# Editing an antibody Fv against archaeal Alba

The target is Alba, an archaeal DNA/RNA-binding protein: MSEPAAIYIGKKSVMNYVLAALLQFDSGAKEVVLKARGRAISKAVDVAEIIKRRLLEDKVEVKDVKIGTELVGEGENARNVSIIEIVLSKKE

The starting antibody Fv is: VH: EVQLVQSGAEVKKPGESLKISCKGSGYSSTLKYIGWVRQMPGKGLEWMGDIDPEDSMAYYSEKFKVQVTISADKSISTAYLQWSSLKASDTAMYYCARTVGEDLDYADYWGQGTLVTVSS VL: DIVMTQTPLSLSVTPGQPASISCRSSQSLLVLFFNNFLHWYLQKPGQSPQLLIYEVSNRFEGVPDRFSGSGSGTDFTLKISRVEAEDVGVYYCMQDLVDPDTFGQGTKVEIK

Structure prediction before any mutation:
């Protein structure tokens, strides 16, 4: 019930994810978590910065950024992939 | 001309594994994603997930992420949909689909479909 | 998930008469000023789905001008000004604003 909305950054354009996040805030979410892996990490940062600096400045902040590593694949084809989670939160 | 050619129909028993394919041809665009869509008998369309063949990163609908594996082999322009253990409820038509163009998220070309029948 | 609800689910049309299909989303697809996340597909009998209308109102190449799309926010409409025998099939709306992409349940169009 109190879990923040999560957006997994993938194939769609930066603006698509920006608009999806804005929809979550407009629907009443207090926090939106952007999650990305590998090459999508740069896109996730772009999404967060557009929201913070251009669209909701003074209304939303980057509350937290977590980075890490995830093992993807199986057996001998397993590989490590960088991950990021960016928490965007409404200011009070 | 853009074409997506899927592997042939499959008849399987519950518990068996299966890997079906979708081979693309006729395009030279840089950004292309291959998605998989399920259509259960007499039902509508369900987006299962998609893959970026360049880095082989797959993205799944929550409903399907533990049921199937999506993979790709860039060297032969082929995407795959795979089950480790089929259930009777997996009986359906499976389509692959892709986008053409730089920022398009909707599917504009579809494969011919692969009918998967799972029965005792 | 965004639920897409189509009405009617089935439509029997006299050849040459107009047809109209409604698609309603459970959440608005209009964000800021962008209203381009609703698309229409046609699946003719025995065939794969094919793209018909993209971004609400744009006909895909080769689609006759008797097909038109309109709408905004939560309410979208596909119209066929004069239904022909080749228009028989199941029509689906689809949204791609919020993952996962979701389809309406389909509207079957038949000729009387």
């Amino acid at each position: 019930m109190s879990e923040p909305a999560a957006i997994y950054i993938g194939k769609k354009s930066v603006m698509n994810y920006v608009l999806a996040a804005l929809l979550q805030f407009d629907s009443g979410a207090k926090e939106v978590v952007l999650k990305a892996r590998g090459r999508a990490i740069s896109k996730a940062v772009d999404v967060a910065e557009i929201i913070k600096r251009r669209l909701l400045e003074d209304k939303v902040e980057v509350k937290d950024v977590k980075i890490g590593t995830e093992l993807v694949g199986e057996g001998e084809n397993a590989r490590n992939v960088s991950i990021i989670e960016i928490v965007l939160s409404k200011k009070e | 001309e853009v074409q997506l050619v899927q592997s042939g129909a499959e008849v399987k028993k519950p518990g068996e594994s299966l890997k079906i394919s979708c081979k693309g041809s006729g395009y030279s665009s840089t950004l292309k994603y291959i998605g998989w869509v399920r259509q259960m008998p007499g039902k509508g369309l369900e987006w299962m997930g998609d893959i970026d063949p360049e880095d082989s990163m797959a993205y799944y609908s929550e409903k399907f992420k533990v049921q199937v594996t999506i993979s790709a082999d860039k060297s032969i322009s082929t995407a795959y949909l795979q089950w480790s253990s089929l259930k009777a409820s997996d009986t359906a038509m499976y389509y692959c689909a892709r986008t053409v163009g730089e920022d398009l998220d909707y599917a504009d070309y579809w494969g011919q479909g692969t009918l998967v029948t799972v029965s005792s | 998930d965004i639920v897409m609800t189509q009405t009617p689910l089935s439509l029997s049309v006299t050849p040459g008469q107009p047809a109209s299909i409604s698609c309603r989303s459970s959440q608005s697809l209009l964000v800021l000023f962008f209203n381009n996340f609703l698309h229409w597909y046609l699946q003719k009998p025995g065939q794969s789905p094919q793209l018909l209308i993209y971004e609400v109102s744009n006909r895909f190449e080769g689609v006759p001008d008797r097909f038109s799309g309109s709408g905004s926010g939560t309410d979208f409409t596909l119209k066929i000004s004069r239904v022909e025998a080749e228009d028989v099939g199941v029509y689906y709306c689809m949204q791609d604003l919020v993952d996962p992409d979701t389809f309406g349940q389909g509207t079957k169009v038949e000729i009387k």

Binder residues are marked HC for heavy chain or LC for light chain, and unmarked residues are Alba's. Numbering is sequential along each chain. All structures and outcomes are computed, with nothing measured in a laboratory.

The site on Alba includes a loop bearing G10, K11 and K12, a group of basic residues around R39, and a hydrophobic helical surface formed by L19, L22, L23 and L55. The HC meets the R39 region, the LC covers the leucines, and both reach the loop. Each candidate is made from, and compared with, the best design so far, called the parent sequence.

## HC D55->K

The edit HC D55->K is predicted to destabilize the complex. In CDR-H2, the aspartate forms a salt bridge with R39 and a backbone hydrogen bond to R79. The lysine cannot be placed reliably, but a positive charge among these arginines is probably repelled. The edit is dropped.

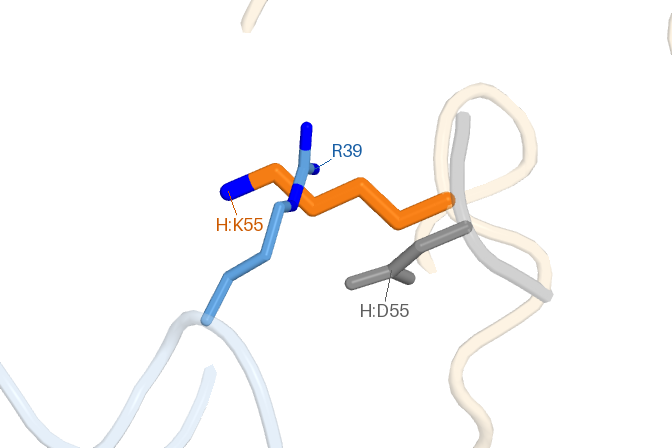
HC D55->K is overlaid on the parent pose near R39, with the old side chain gray, the new one orange and Alba's residues blue. Dashes in these pictures mark polar contacts in a single prediction; the text counts only contacts that most of the models share.

## HC D50->Q/D55->E

With HC D50->Q/D55->E, computed binding goes down. These CDR-H2 aspartates pair with K11 and R39, respectively. Glutamine removes one charge, while glutamate moves the other outward. The new pose is uncertain, and either edit could be responsible. Neither is kept.

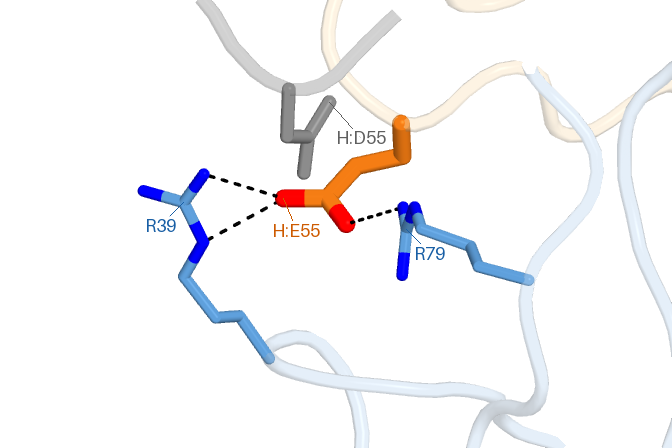
HC D55->E is shown with Alba's R39 and R79.

## HC D50->Q / LC V98->E

Predicted binding is reduced by HC D50->Q / LC V98->E. The charge facing K11 is again removed, and an acid replaces a CDR-L3 valine that only grazes K12 and L23. The new contacts are unresolved. Because the glutamine is never tested alone, its share of the loss is unknown. The parent sequence stands.

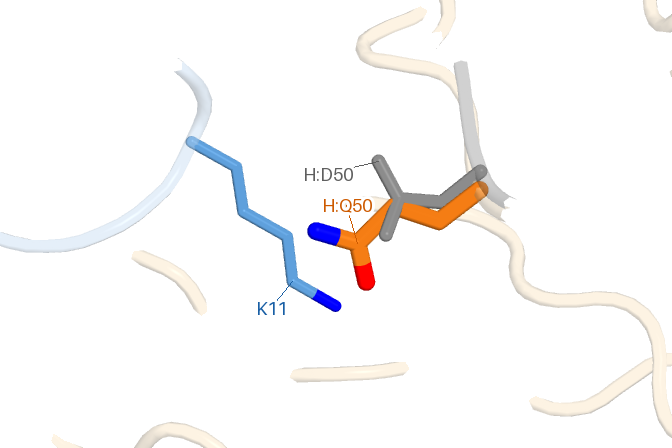
HC D50->Q is overlaid on the parent pose beside Alba's K11.

## HC D50->Y

The edit HC D50->Y is predicted to stabilize the complex. Tyrosine gives up the salt bridge with K11, but still rests against that lysine and now hydrogen bonds to its backbone. A ring tipped with a hydroxyl apparently suits this spot better than a charge does. This candidate becomes the parent sequence.

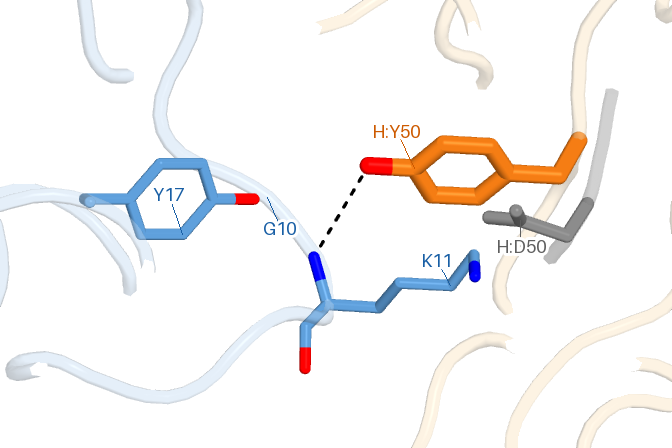
HC D50->Y is shown with Alba's G10, K11 and Y17.

## LC V31->N/D96->S

Computed binding falls sharply with LC V31->N/D96->S. In the parent sequence, LC V31 of CDR-L1 lies against L19 and L23, and LC D96 of CDR-L3 makes a backbone hydrogen bond to K12. A polar amide plausibly fits poorly against leucines, though the edits are not separated and no dependable pose emerges. Both are discarded.

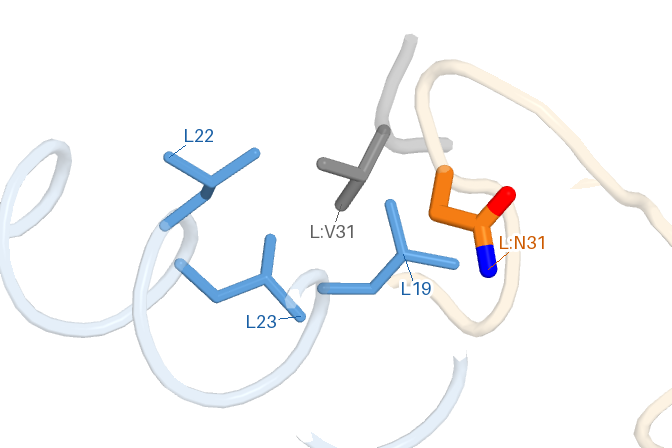
LC V31->N is shown with Alba's L19, L22 and L23.

## HC Y59->D

HC Y59->D greatly reduces predicted binding. This CDR-H2 tyrosine lies over G10, where the absence of a side chain lets a ring approach the backbone. The aspartate's position is uncertain, but it is probably too small and polar to cover the same surface. Tyrosine stays.

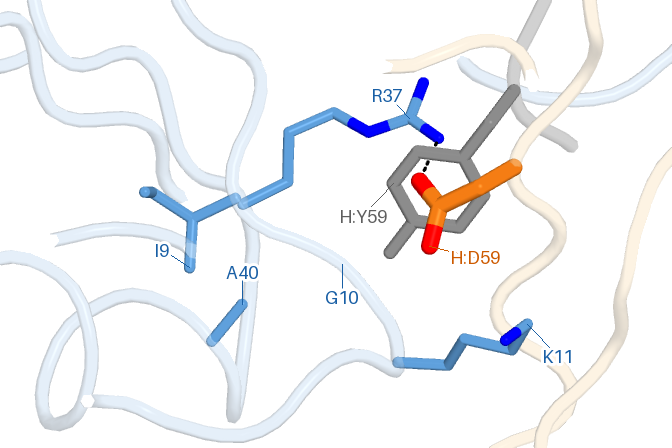
HC Y59->D is shown with Alba's I9, G10, K11, R37 and A40.

## LC L97->T

The edit LC L97->T is predicted to destabilize the complex strongly. The CDR-L3 leucine touches L19 and L23 while its backbone bonds to N16. Threonine, shorter and more polar, likely sacrifices hydrophobic contact, although the model cannot place it with confidence. Leucine is retained.

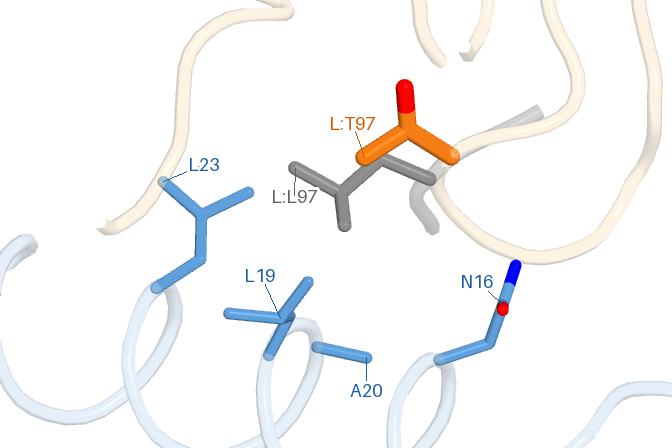
LC L97->T is shown with Alba's N16, L19, A20 and L23.

## LC L32->F

With LC L32->F, predicted binding is reduced. This CDR-L1 leucine nestles among L19, L22 and L55. Phenylalanine is also hydrophobic, so the loss suggests that shape matters, but there is no reliable pose to confirm a poor fit. The edit is set aside.

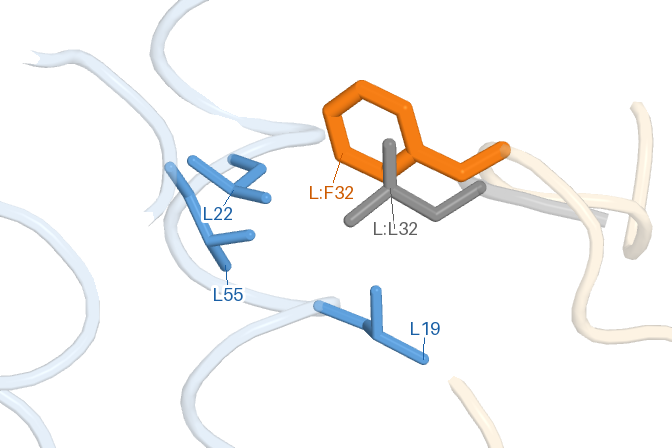
LC L32->F is shown with Alba's L19, L22 and L55.

## HC D105->N

Computed binding goes up with HC D105->N. In the parent sequence, this CDR-H3 aspartate forms a salt bridge with K11 and leans on K12. Asparagine keeps the K12 contact and exchanges the salt bridge for a backbone hydrogen bond to K11 and a hydrogen bond to N16. Elsewhere, HC M57 gains contact with V72. The amide may help because it can both donate and accept hydrogen bonds. The edit joins HC D50->Y in the parent sequence.

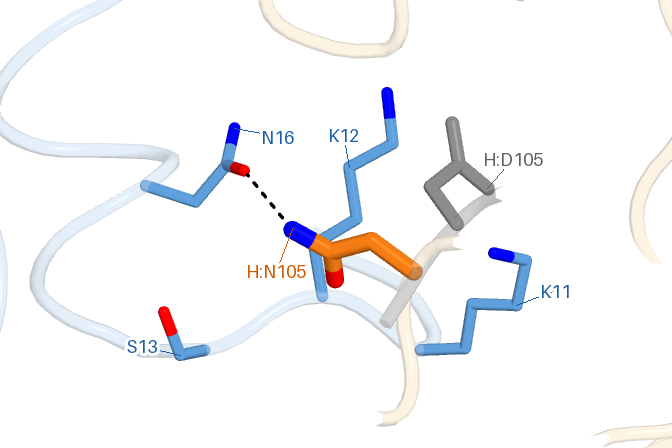
HC D105->N is shown with Alba's K11, K12, S13 and N16.

## HC Y59->R

HC Y59->R brings a large drop in computed binding. The ring over G10 is removed again, and the arginine has no well-defined placement. Since both charges fare badly here, loss of aromatic packing is the simplest explanation. The edit is not kept.

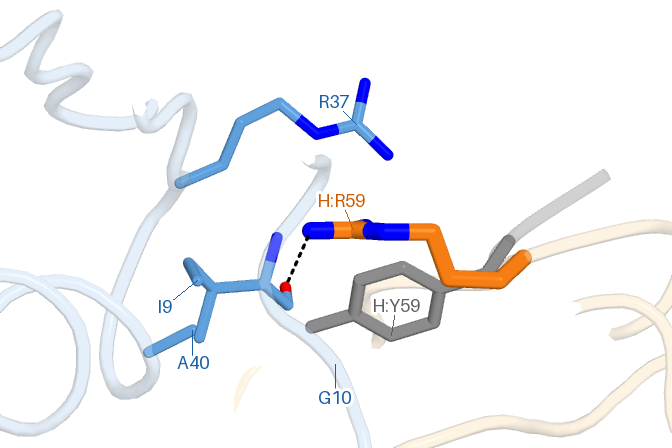
HC Y59->R is shown with Alba's I9, G10, R37 and A40.

## HC D52->N / LC D96->N

Predicted binding is improved by HC D52->N / LC D96->N. In CDR-H2, HC N52 loses the salt bridge to R39 and only brushes it, while LC N96 preserves the backbone bond to K12.

These local contacts do not explain the gain, which may come from an adjustment of CDR-H3. HC E102 acquires a backbone-to-backbone hydrogen bond with K11 and a salt bridge with K43. HC N105 trades its earlier bonds to K11 and N16 for a different hydrogen bond to K11, and HC M57 leaves V72. Neither edit can be credited alone, and both enter the parent sequence.

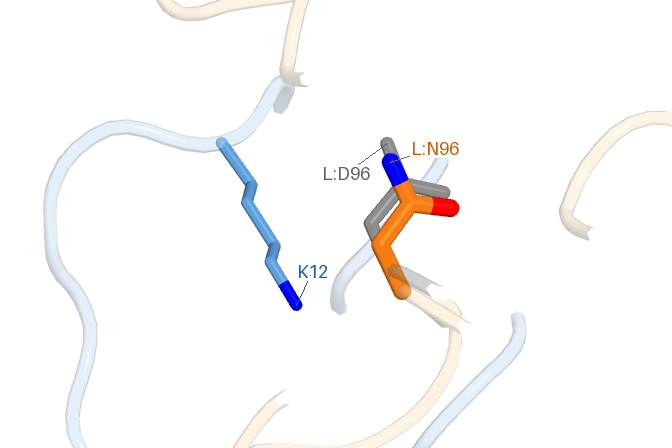
LC D96->N is shown with Alba's K12.

## HC Y33->W/Y50->W

Together, HC Y33->W/Y50->W are predicted to destabilize the complex. Both tryptophans, in CDR-H1 and CDR-H2, still press against K11. However, HC position 50 loses its bond to the K11 backbone, and HC N105 also loses its bond to K11. The larger rings seem to preserve packing at the expense of hydrogen bonding, though their separate effects are unknown. Both tyrosines stay.

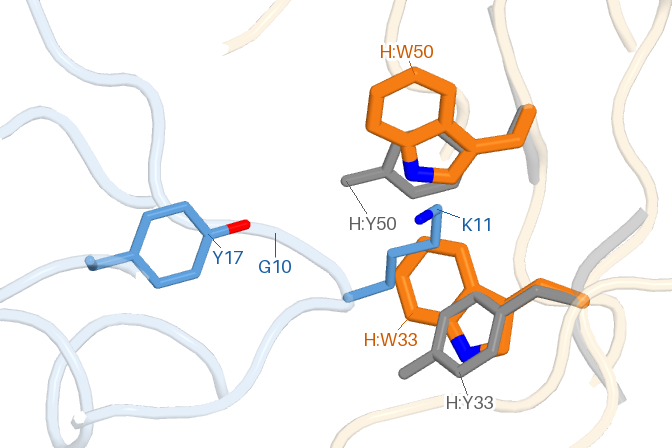
HC Y33->W/Y50->W is shown with Alba's G10, K11 and Y17.

## HC E102->Q

With HC E102->Q, computed binding goes down. The glutamate engages K43 and the K11 backbone, whereas glutamine makes no lasting contact with Alba. The bond from HC N105 to K11 disappears too, suggesting that the salt bridge helps position CDR-H3. Glutamate is retained.

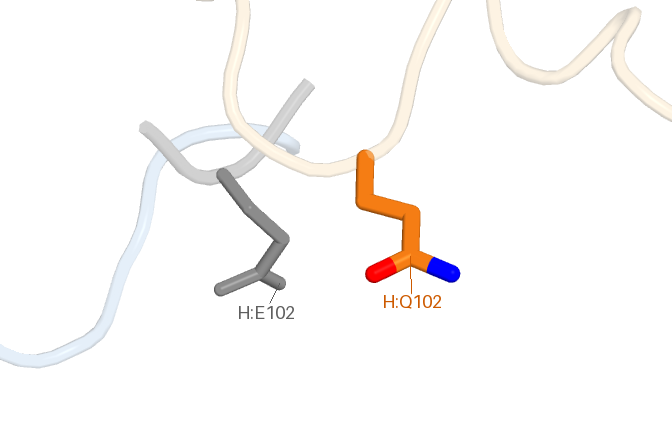
HC E102->Q is shown with the parent binder overlaid on the new pose and no Alba residue close enough to draw.

## HC Y50->F

Predicted binding is greatly reduced by HC Y50->F. Phenylalanine still touches K11 but lacks the hydroxyl that bonds to its backbone, and HC E102 also loses its backbone bond to K11. Since only the hydroxyl is removed, that group appears central to tyrosine's advantage. The parent sequence stands.

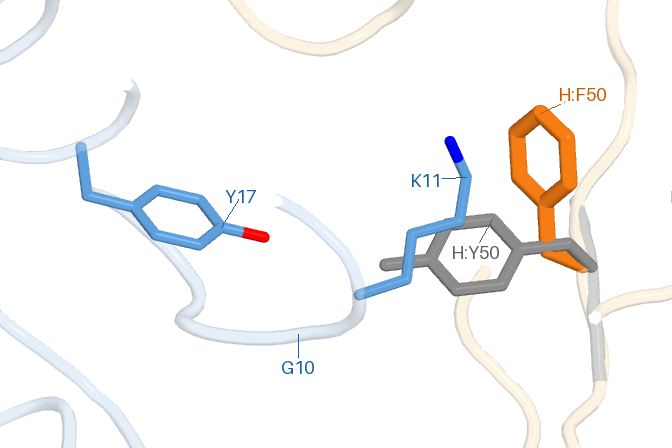
HC Y50->F is shown with Alba's G10, K11 and Y17.

## HC Y50->K

The edit HC Y50->K is predicted to destabilize the complex severely. It removes both the ring and the hydroxyl that hold K11. The resulting pose is unreliable, but repulsion from K11 and K12 may add to the loss. The edit is dropped.

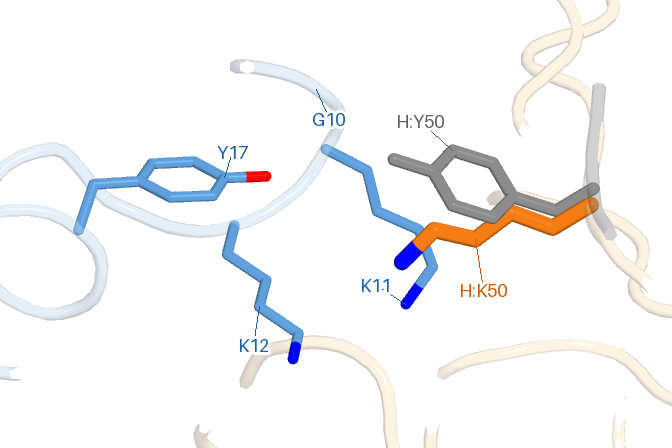
HC Y50->K is overlaid on the parent pose with Alba's G10, K11, K12 and Y17.

## The resulting design

The best design carries HC D50->Y/D52->N/D105->N and LC D96->N, and its predicted binding is greatly improved over the start.

Its sequence is: VH: EVQLVQSGAEVKKPGESLKISCKGSGYSSTLKYIGWVRQMPGKGLEWMGYINPEDSMAYYSEKFKVQVTISADKSISTAYLQWSSLKASDTAMYYCARTVGEDLNYADYWGQGTLVTVSS VL: DIVMTQTPLSLSVTPGQPASISCRSSQSLLVLFFNNFLHWYLQKPGQSPQLLIYEVSNRFEGVPDRFSGSGSGTDFTLKISRVEAEDVGVYYCMQNLVDPDTFGQGTKVEIK

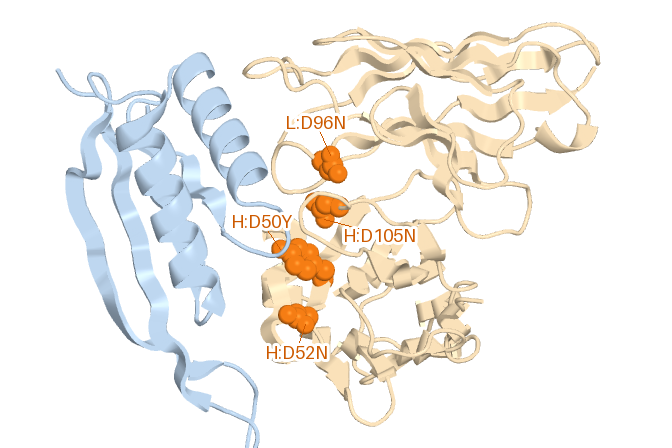
The whole complex shows Alba in pale blue and the Fv in pale orange, with side chains that differ from the start as orange spheres.

## What Alba wants from a binder

At the lysine loop, the predictions favor aromatic packing combined with hydrogen bonds. HC Y33 and HC Y50 lie against K11, the latter adding a hydroxyl for its backbone, while HC Y59 covers G10. An amide is preferred to an acid at HC 105, and at HC 52 and LC 96 when they change together.

Negative charge is favored in particular places, with HC D55 facing R39 and HC E102 facing K43. LC D99 and LC D101 also pair with K12 in the model, though neither is tested. On the helical surface, the predictions favor aliphatic side chains at LC L32 and LC L97, and probably LC V31.

The predictions argue against lysine at HC 50 or HC 55, a charged replacement for HC Y59, and removal of the HC Y50 hydroxyl or the HC E102 charge. They also discourage polar or bulkier replacements for the LC leucines that face L19.